# Antibody replacements against a Pseudomonas immunity protein

Target, an immunity protein from Pseudomonas: MNHIKDIIINESIADVLTALAPISSQPRIDRLYTSYRFEALGTGELWNTYEKLIIDGVLARDERGRATKGPNWKEPDFITQEKYSLTEE

Starting antibody Fv, numbered sequentially along each chain: VH: QVQLVQSGSELKKPGASVKVSCKASEYNFTKQLMNWVKQAPGQGFEWMGWIKPRNGITTYAQGFTGRFVFSLDTSVSTAYLQISSLKAEDTATYYCANEKDLYIRYWGQGTTVTVSS VL: DVVMTQTPPSLPVNPGEPASISCRSSQSLSNKFEPTALHWYLQKPGQSPQLLIYKVSNRASGVPDRFSGSGSGTDFTLKISWVEAEDVGVYFCSQTFEYPLTFGGGTKLEIK

The predicted pose of the binder on its target:
């Protein structure tokens, strides 16, 4: 779907990372924020939030260091409330 | 109109160095990634990596992590590719290419570097 | 690395005939949040590459309607409904979904 720009711009970094990190690489997420919301990278907020989500158990790391859903993972509100027209896959 | 103007083509001997410039105009240089792409004679394109103009952070593709250095001078909206210890296999046309909305949109005209004894 | 397999490598066509070029990726180029990151370029003889199609099916500004892109999953197609003499050059697909960015091997379109 074409909503990724609006999601990056409008939703909290924590909610975006909760949704994206289990299905997209860190370099890809970096590129998305570089393109659409660079301030989150420049202040360090993006990657600081990423580590906090790991610490809080919302995300976890597999043996290769890739993010997975953690034991406290829950689908973010922008998905459960169907704020965007997303295509399931 | 977006323009990427590269420095002129160069003939070099093995072991020398070259620095290719890429001057950007008519877009916000600091908000878009600058990619470098190699095209060897008669071959396809090979992505070399990118540099973020806002903070100078670079990513190099595997195979380009040694003798290749991306840099920039934001005061003149110019990106640079430096290749040291030139080898015959470095003979190629090198393109700068800006990225907008997660795809390469505009390419420089290319700079051909020829490395021969 | 995402491998982009492009066919055919050479495509001789008479003017006025249709042409079709295939590009296959070794993995999906999208997820449920992101549009498919598959793009097409033309490098005319002696020129730098120019963007034709971005995100599978969107024509770049100034590209004639006779160019169209389609596909999903890992299989993508560029079609030219009517080949003209100025269409000669090397066509290649590109993916920008994963690092490293990768390109198809190219299709040389020639007039018979």
């Amino acid at each position: 779907m074409n909503h990724i720009k609006d999601i990056i711009i409008n939703e909290s970094i924590a909610d975006v990372l909760t949704a994206l990190a289990p299905i997209s690489s860190q370099p890809r997420i970096d590129r998305l924020y570089t393109s659409y919301r660079f301030e989150a990278l420049g202040t360090g907020e993006l990657w600081n939030t990423y580590e906090k989500l790991i610490i809080d158990g919302v995300l976890a790391r597999d043996e290769r260091g890739r993010a997975t859903k953690g034991p406290n993972w829950k689908e973010p509100d922008f998905i459960t409330q169907e704020k965007y027209s997303l295509t399931e896959e | 109109q977006v323009q990427l103007v590269q420095s002129g083509s160069e003939l070099k001997k093995p072991g020398a160095s070259v620095k290719v410039s890429c001057k950007a105009s008519e877009y916000n240089f600091t908000k878009q990634l600058m990619n470098w792409v190699k095209q060897a004679p008669g071959q396809g394109f090979e992505w070399m990596g990118w540099i973020k103009p806002r903070n100078g952070i670079t990513t190099y593709a595997q195979g380009f992590t040694g003798r290749f250095v991306f840099s920039l001078d934001t005061s003149v909206s110019t990106a640079y590719l430096q290749i040291s210890s030139l080898k015959a296999e470095d003979t190629a046309t090198y393109y700068c290419a800006n990225e907008k909305d997660l795809y390469i949109r505009y390419w420089g005209q290319g700079t051909t570097v020829t490395v021969s004894s | 690395d995402v491998v982009m397999t492009q066919t055919p490598p050479s495509l001789p066509v008479n003017p006025g005939e249709p042409a079709s070029i295939s590009c296959r990726s070794s993995q999906s180029l999208s997820n449920k949040f992101e549009p498919t990151a598959l793009h097409w370029y033309l490098q005319k003889p002696g020129q730098s590459p120019q963007l034709l199609i971005y995100k599978v099916s969107n024509r770049a500004s100034g590209v004639p309607d006779r160019f169209s892109g389609s596909g999903s999953g890992t299989d993508f197609t560029l079609k030219i409904s009517w080949v003209e003499a100025e269409d000669v050059g090397v066509y290649f697909c590109s993916q920008t979904f994963e690092y490293p960015l990768t390109f198809g091997g190219g299709t040389k379109l020639e007039i018979k």

All structures and binding outcomes here are predictions from modelled interfaces, not measurements.

Step 1. Heavy-chain Lys52, in CDR-H2, formed a salt bridge with target Asp30 and both hydrogen-bonded to and packed against target Thr34. Replacing it, p.Lys52Ser, was predicted to weaken binding, so the starting design remained the baseline. Serine made no lasting contact with the target. It is short and uncharged, and probably could supply neither the reach nor the charge pairing of lysine.

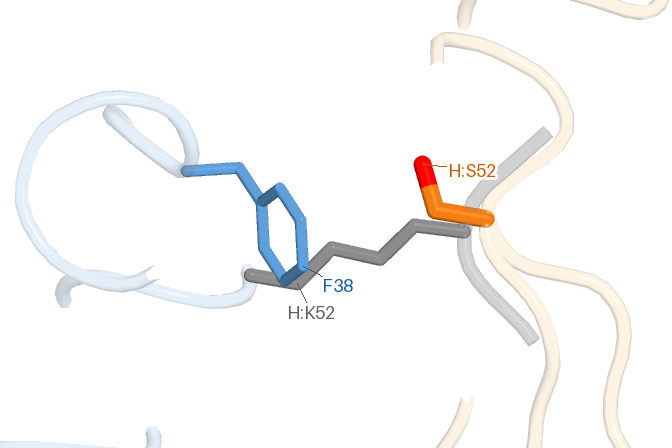
Heavy-chain p.Lys52Ser near target Phe38, with the old binder laid onto the new pose (old side chain gray, new side chain orange, target residues blue). Here and below, any dashes link polar atoms that lie close in one sampled model; the text goes by what most predictions agree on, which may be fewer bonds.

Step 2. The binder was changed by heavy-chain p.Leu102Gly, at a CDR-H3 position that lay against target Arg31, Leu32 and Tyr36. What followed was a large predicted impairment, and the baseline stood. The variant could not be placed on the target with confidence. Glycine removes the whole hydrophobic side chain and loosens the backbone, either of which could have cost the loop its hold.

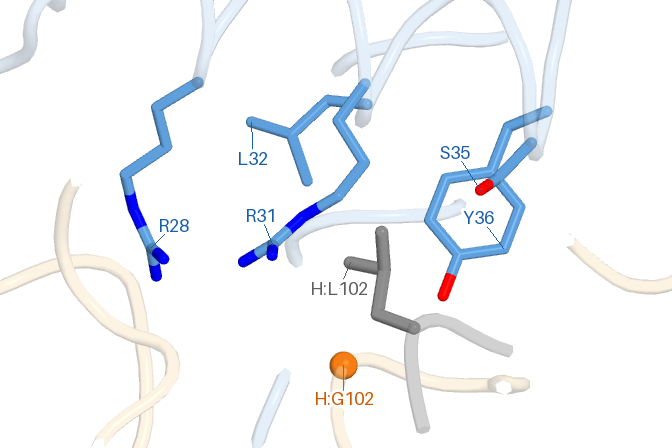
Heavy-chain p.Leu102Gly with target Arg28, Arg31, Leu32, Ser35 and Tyr36.

Step 3. Heavy-chain p.Asn55Tyr was combined with light-chain p.Thr96Gln/p.Phe97Glu. Asn55 had rested on target Phe38, while in CDR-L3 the Thr96 backbone had hydrogen-bonded to target Arg28 and Arg31, and Phe97 had grazed Arg28. With these introduced, predicted affinity fell sharply, and none was kept. No reliable bound arrangement emerged, so the cause could not be traced. A glutamate near an arginine looks attractive on paper, but it was not enough in this combination.

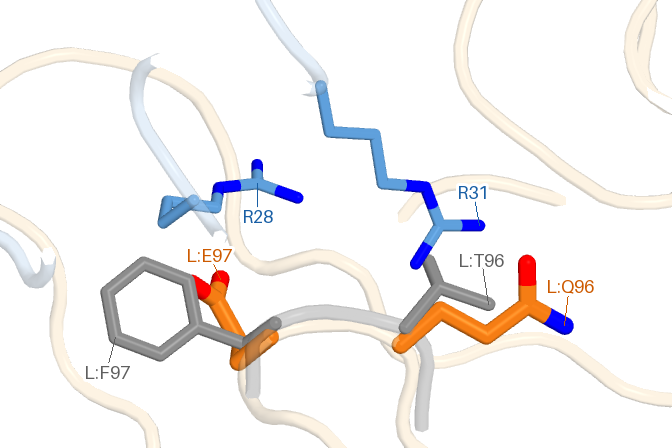
Light-chain p.Thr96Gln/p.Phe97Glu with target Arg28 and Arg31, the variant laid onto the earlier design's pose.

Step 4. Heavy-chain p.Leu33Ala was paired with light-chain p.Phe33Met/p.Phe97Gln. Heavy-chain Leu33, in CDR-H1, had packed against target Thr34. Light-chain Phe33, in CDR-L1, had occupied a hydrophobic patch including target Ala19, Leu20, Ile23, Ile79 and Leu86, and Phe97 had brushed target Arg28. This variant was predicted to lose much of its affinity and was set aside. Its position on the target was uncertain. Trimming nonpolar surface at several sites may have been too much, though no single replacement could be blamed.

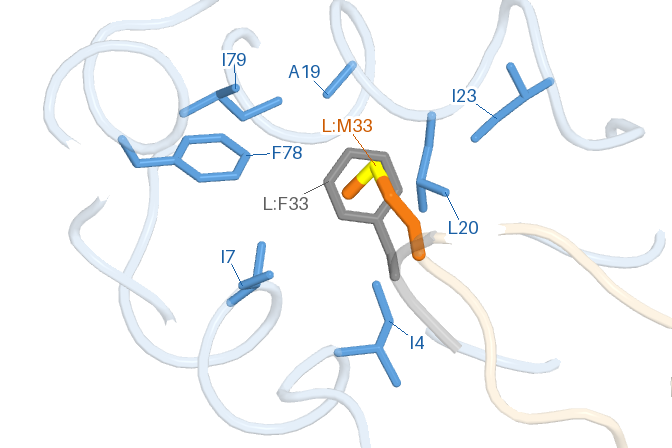
Light-chain p.Phe33Met with target Ile4, Ile7, Ala19, Leu20, Ile23, Phe78 and Ile79.

Step 5. Light-chain Tyr99, in CDR-L3, leaned on target Pro27 and Arg31. The replacement p.Tyr99Asp was predicted to strengthen binding and became the baseline. Aspartate kept the contact with Pro27 and formed a salt bridge with Arg31. Nearby, heavy-chain Trp50 settled against target Arg31 and Thr34, while the light-chain Thr96 backbone lost its hydrogen bond to Arg31. The likely lesson was that a well-placed negative charge suited this arginine better than an aromatic ring did.

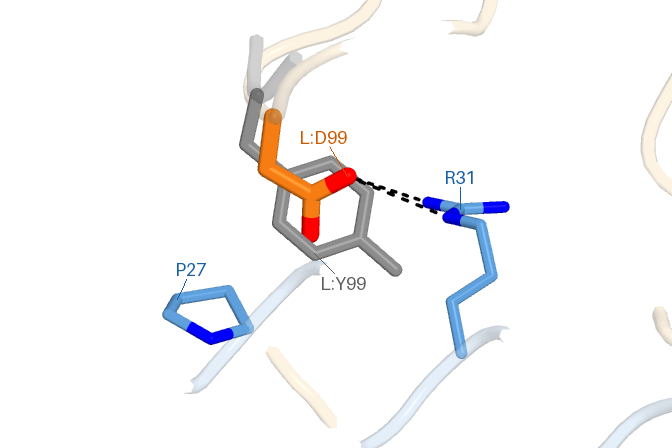
Light-chain p.Tyr99Asp with target Pro27 and Arg31.

Step 6. The binder was changed by light-chain p.Phe33Leu/p.Ala37Glu, both in CDR-L1. Phe33 had filled the hydrophobic patch and shared a backbone hydrogen bond with target Ile4, whereas Ala37 had no stable contact. The predicted result was an enhancement, and both were carried forward. Leu33 retained target Ala19, Leu20, Ile23 and Leu86 but gave up Ile4, Ile7 and Ile79. Glu37 packed against target Arg28 and formed a salt bridge with it. Light-chain Asn31 also gained a hydrogen bond to the target Ile23 backbone, and light-chain Lys32 reached Ile23 and paired with target Glu75, although some packing elsewhere was lost. The new polar contacts plausibly outweighed the losses, but the two replacements were not tested separately.

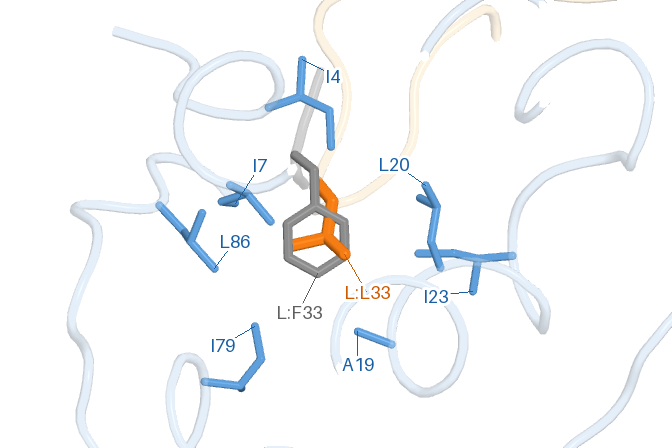
Light-chain p.Phe33Leu with target Ile4, Ile7, Ala19, Leu20, Ile23, Ile79 and Leu86.

Step 7. Heavy-chain p.Asp101Leu joined light-chain p.Asn31Arg/p.Pro35Ser. Asp101, in CDR-H3, had only skimmed target Ser35 and Tyr36. Asn31 had packed on target Ile23 and bonded to its backbone, and Pro35 had touched target Asn2. With these in place, computed affinity dropped steeply, leaving the baseline unchanged. Leu101 packed against Tyr36, but neither Arg31 nor Ser35 of the light chain held a contact. Light-chain Lys32 lost target Ile23 and Glu75, and light-chain Leu33 lost target Ala19. This suggested that CDR-L1 had been unsettled, perhaps by losing a compact hydrogen-bonding residue and a stiffening proline together.

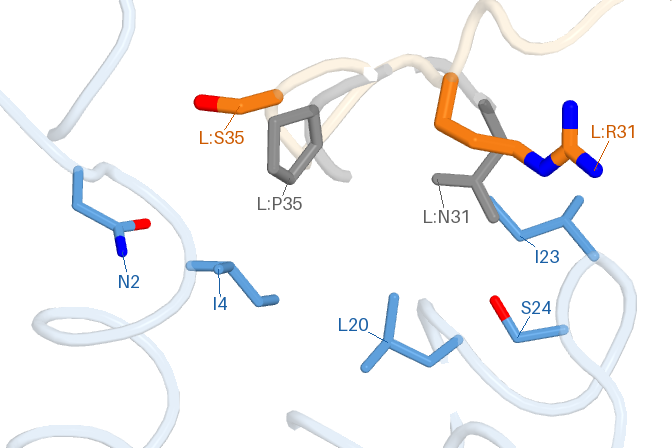
Light-chain p.Asn31Arg/p.Pro35Ser with target Asn2, Ile4, Leu20, Ile23 and Ser24.

Step 8. Heavy-chain p.Leu102Asp was tried with light-chain p.Phe97Glu. Leu102 had been nestled among target Arg28, Arg31, Leu32 and Tyr36, and Phe97 had packed on Arg28. The variant showed a large predicted loss of affinity and was dropped. It had no trustworthy bound pose. Both replacements put charge where nonpolar side chains had been. Burying a carboxylate costs it its surrounding water, and nearby arginines repay that only if the geometry allows pairing, which may not have been so here.

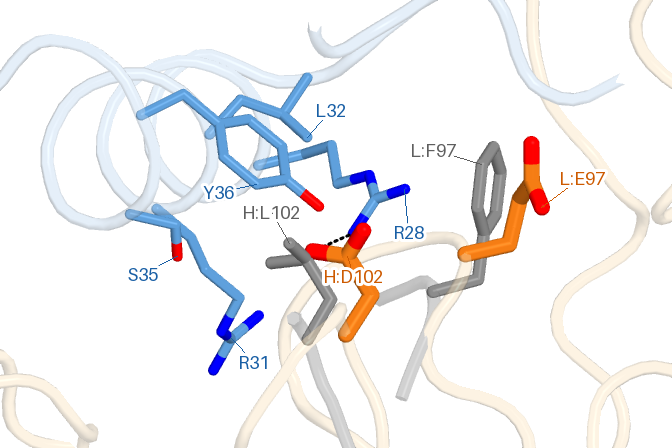
Heavy-chain p.Leu102Asp and light-chain p.Phe97Glu with target Arg28, Arg31, Leu32, Ser35 and Tyr36.

Step 9. Heavy-chain Leu33 packed against target Thr34, while light-chain Ser30 (CDR-L1) and Lys55 (CDR-L2) had no persistent contacts. Heavy-chain p.Leu33Ile with light-chain p.Ser30Gly/p.Lys55Arg was predicted to strengthen binding, and all three entered the baseline. Ile33 still met Thr34, Gly30 stayed out of contact, and Arg55 just reached target Asn2 and Tyr36. Light-chain Glu34 lost its packing on target Arg28. These small shifts did not explain the gain.

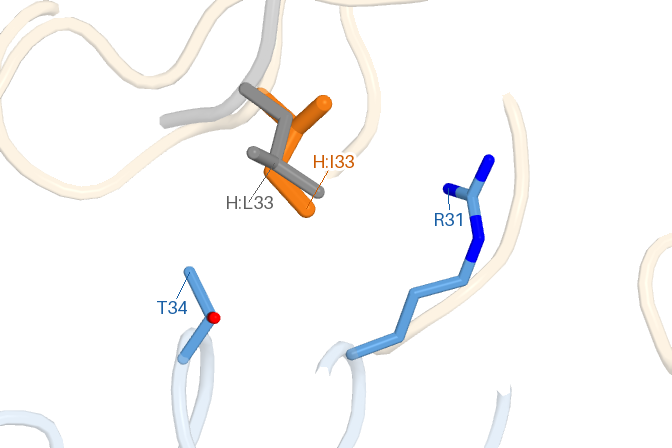
Heavy-chain p.Leu33Ile with target Arg31 and Thr34.

Step 10. The binder was changed by light-chain p.Ser28Tyr, at a CDR-L1 position with no steady target contact. No net effect on binding was predicted, and serine stayed. Tyrosine also failed to engage the target, so its extra bulk probably faced solvent.

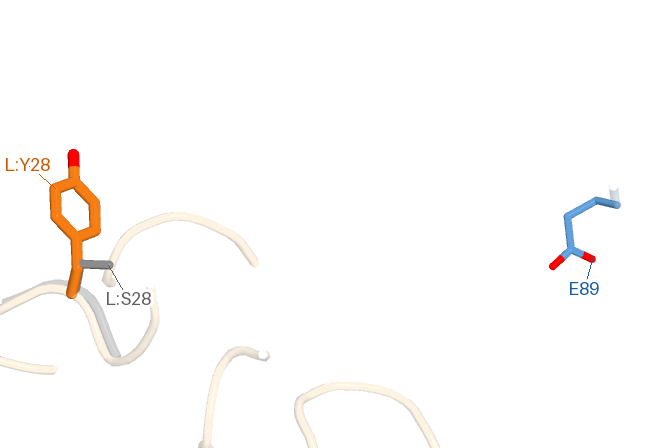
Light-chain p.Ser28Tyr with target Glu89.

Step 11. Heavy-chain p.Lys52Asn/p.Asp101Asn came with light-chain p.Asp99Gly. Lys52 had held target Asp30 and Thr34, Asp101 had grazed target Ser35 and Tyr36, and Asp99 had packed on target Pro27 and paired with target Arg31. With these introduced, predicted affinity fell, and the baseline was retained. Asn52 only brushed target Thr34 and Phe38, Asn101 barely reached Tyr36, and Gly99 made no lasting contact. Losing the salt bridges to Asp30 and Arg31 was the likely cost, in keeping with steps 1 and 5.

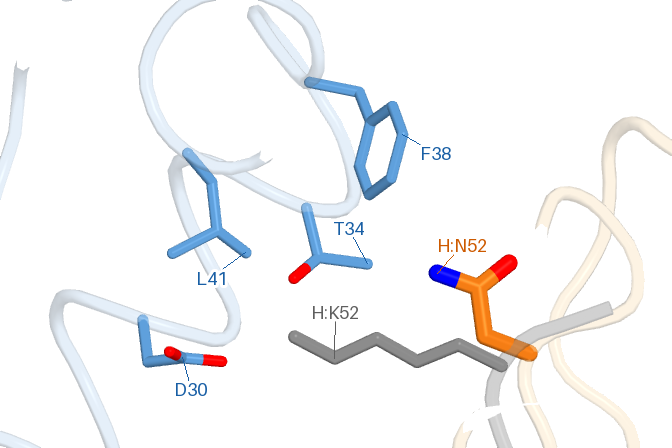
Heavy-chain p.Lys52Asn with target Asp30, Thr34, Phe38 and Leu41.

Step 12. Heavy-chain p.Leu102Val shortened the side chain that sat among target Arg28, Arg31, Leu32 and Tyr36. This variant was predicted to keep about the same affinity, and leucine remained in the baseline. Valine let go of Arg28 but held the rest. Set beside the glycine of step 2, this suggested that the site needed a nonpolar side chain but tolerated a somewhat smaller one.

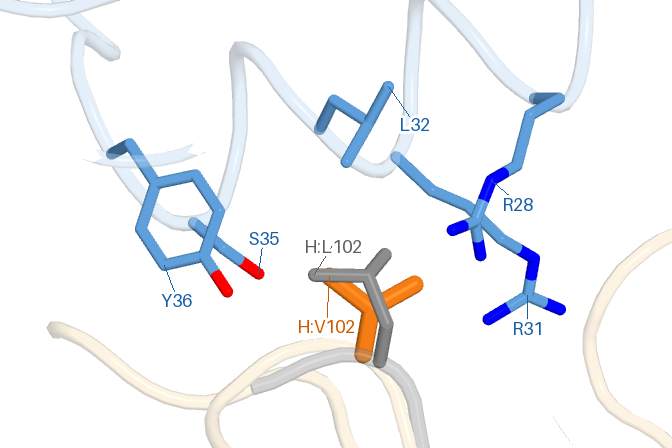
Heavy-chain p.Leu102Val with target Arg28, Arg31, Leu32, Ser35 and Tyr36.

Step 13. Heavy-chain Leu102 occupied that same site, light-chain Leu33 lay on target Ala19, Leu20 and Ile23, and light-chain Ser28 was free of the target. Heavy-chain p.Leu102Met with light-chain p.Ser28Tyr/p.Leu33Gln was predicted to weaken binding and was not adopted. Met102 kept leucine's partners, and Tyr28 again touched nothing. Gln33 traded target Ala19 for Ile79, and light-chain Lys32 slipped off target Ile23. A polar amide in a hydrophobic patch was the most plausible liability, although methionine could also have contributed.

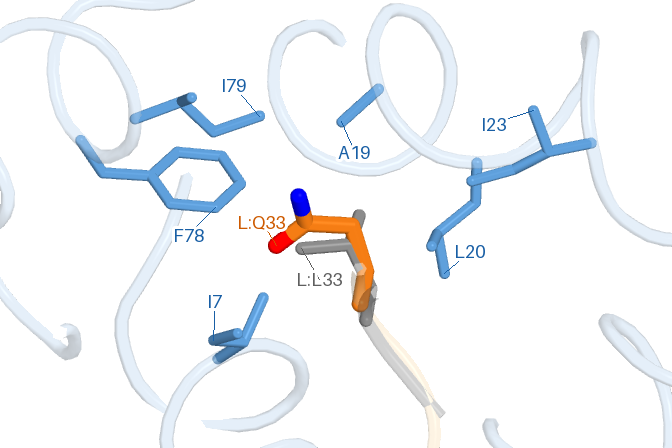
Light-chain p.Leu33Gln with target Ile7, Ala19, Leu20, Ile23, Phe78 and Ile79.

Step 14. The binder was changed by light-chain p.Ser28Gln, where serine still had no partner on the target. The modelled result was no net change in binding, so the baseline stood. Glutamine found no partner either, which supported the view that this position lay outside the working interface.

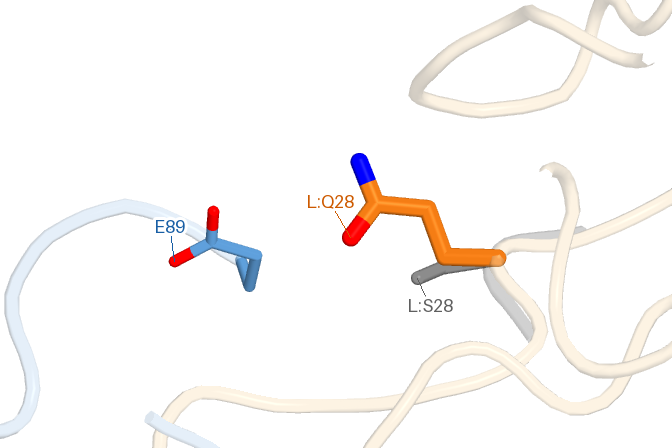
Light-chain p.Ser28Gln with target Glu89.

Step 15. Heavy-chain p.Asp101Leu accompanied light-chain p.Ser28His/p.Phe97Tyr. Asp101 had been at the edge of target Ser35 and Tyr36, Ser28 had been out of contact, and Phe97 had packed on target Arg28. With these introduced, expected affinity declined, and none was carried forward. Tyr97 kept Arg28 and added a hydrogen bond to the target Ile23 backbone. Leu101 scarcely touched Tyr36, His28 made no contact, and heavy-chain Leu102 shifted from target Arg28 to Ser35. The contacts gave no clear cause, but an added hydrogen bond evidently did not guarantee a better prediction.

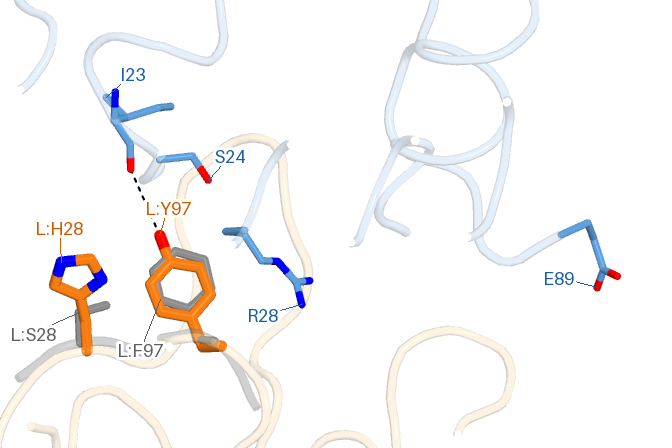
Light-chain p.Ser28His/p.Phe97Tyr with target Ile23, Ser24, Arg28 and Glu89.

Step 16. Heavy-chain p.Trp50Tyr/p.Leu102Phe was combined with light-chain p.Asp99Asn. Trp50, in CDR-H2, had lightly touched target Asp30 and Arg31. Leu102 had packed among target Arg28, Arg31, Leu32 and Tyr36, and Asp99 had engaged target Pro27 and Arg31. The variant was predicted to lose affinity, and the baseline held. Tyr50 packed on Arg31, and Phe102 added target Ser35 to leucine's partners. Asn99 kept Pro27 but, lacking a charge, lost the salt bridge. That loss probably outweighed the extra packing, though crowding by phenylalanine could not be excluded.

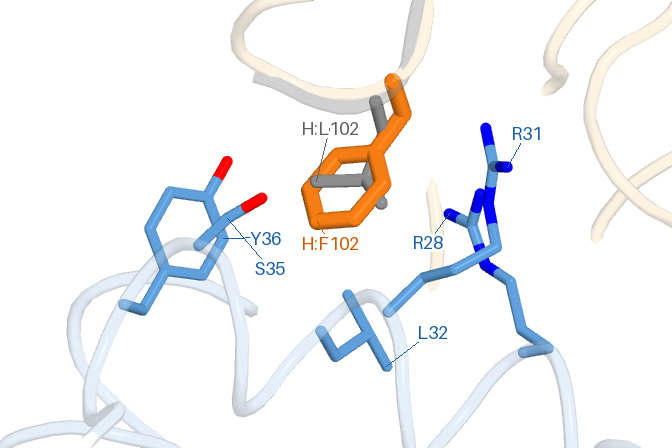
Heavy-chain p.Leu102Phe with target Arg28, Arg31, Leu32, Ser35 and Tyr36.

The best design was the baseline from step 9, carrying heavy-chain p.Leu33Ile and light-chain p.Ser30Gly/p.Phe33Leu/p.Ala37Glu/p.Lys55Arg/p.Tyr99Asp. It was predicted to bind far better than the starting design, with a confidently modelled interface.

Final sequence: VH: QVQLVQSGSELKKPGASVKVSCKASEYNFTKQIMNWVKQAPGQGFEWMGWIKPRNGITTYAQGFTGRFVFSLDTSVSTAYLQISSLKAEDTATYYCANEKDLYIRYWGQGTTVTVSS VL: DVVMTQTPPSLPVNPGEPASISCRSSQSLGNKLEPTELHWYLQKPGQSPQLLIYRVSNRASGVPDRFSGSGSGTDFTLKISWVEAEDVGVYFCSQTFEDPLTFGGGTKLEIK

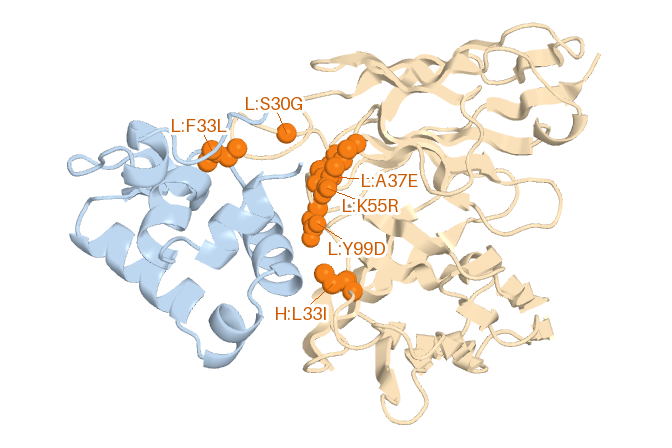
The whole final complex, with the target pale blue, the binder pale orange and side chains that differ from the start as orange spheres.

Overall, the predictions favored a binder that answered the target's charges precisely. Target Arg31 was met by light-chain Asp99, the only gain traced to a single replacement, and by heavy-chain Glu99. Target Arg28 was met by light-chain Glu34 and Glu37. Target Asp30 called for a long positive side chain, heavy-chain Lys52, and target Glu75 paired with light-chain Lys32.

Between those charges, the predictions favored nonpolar packing: leucine or valine at heavy-chain 102 against target Arg31, Leu32 and Tyr36, a hydrophobic residue such as leucine at light-chain 33 against target Ala19, Leu20 and Ile23, and isoleucine or leucine at heavy-chain 33 against target Thr34. Light-chain Asn31, Pro35 and Phe97 seemed worth keeping, although they were only changed in combinations, while light-chain 28 offered little.

The changes to avoid were stripping the side chain from heavy-chain 102, removing the charge at heavy-chain 52 or light-chain 99, and, on the less direct evidence of combined replacements, putting polar or acidic groups into the nonpolar sites, even beside an arginine.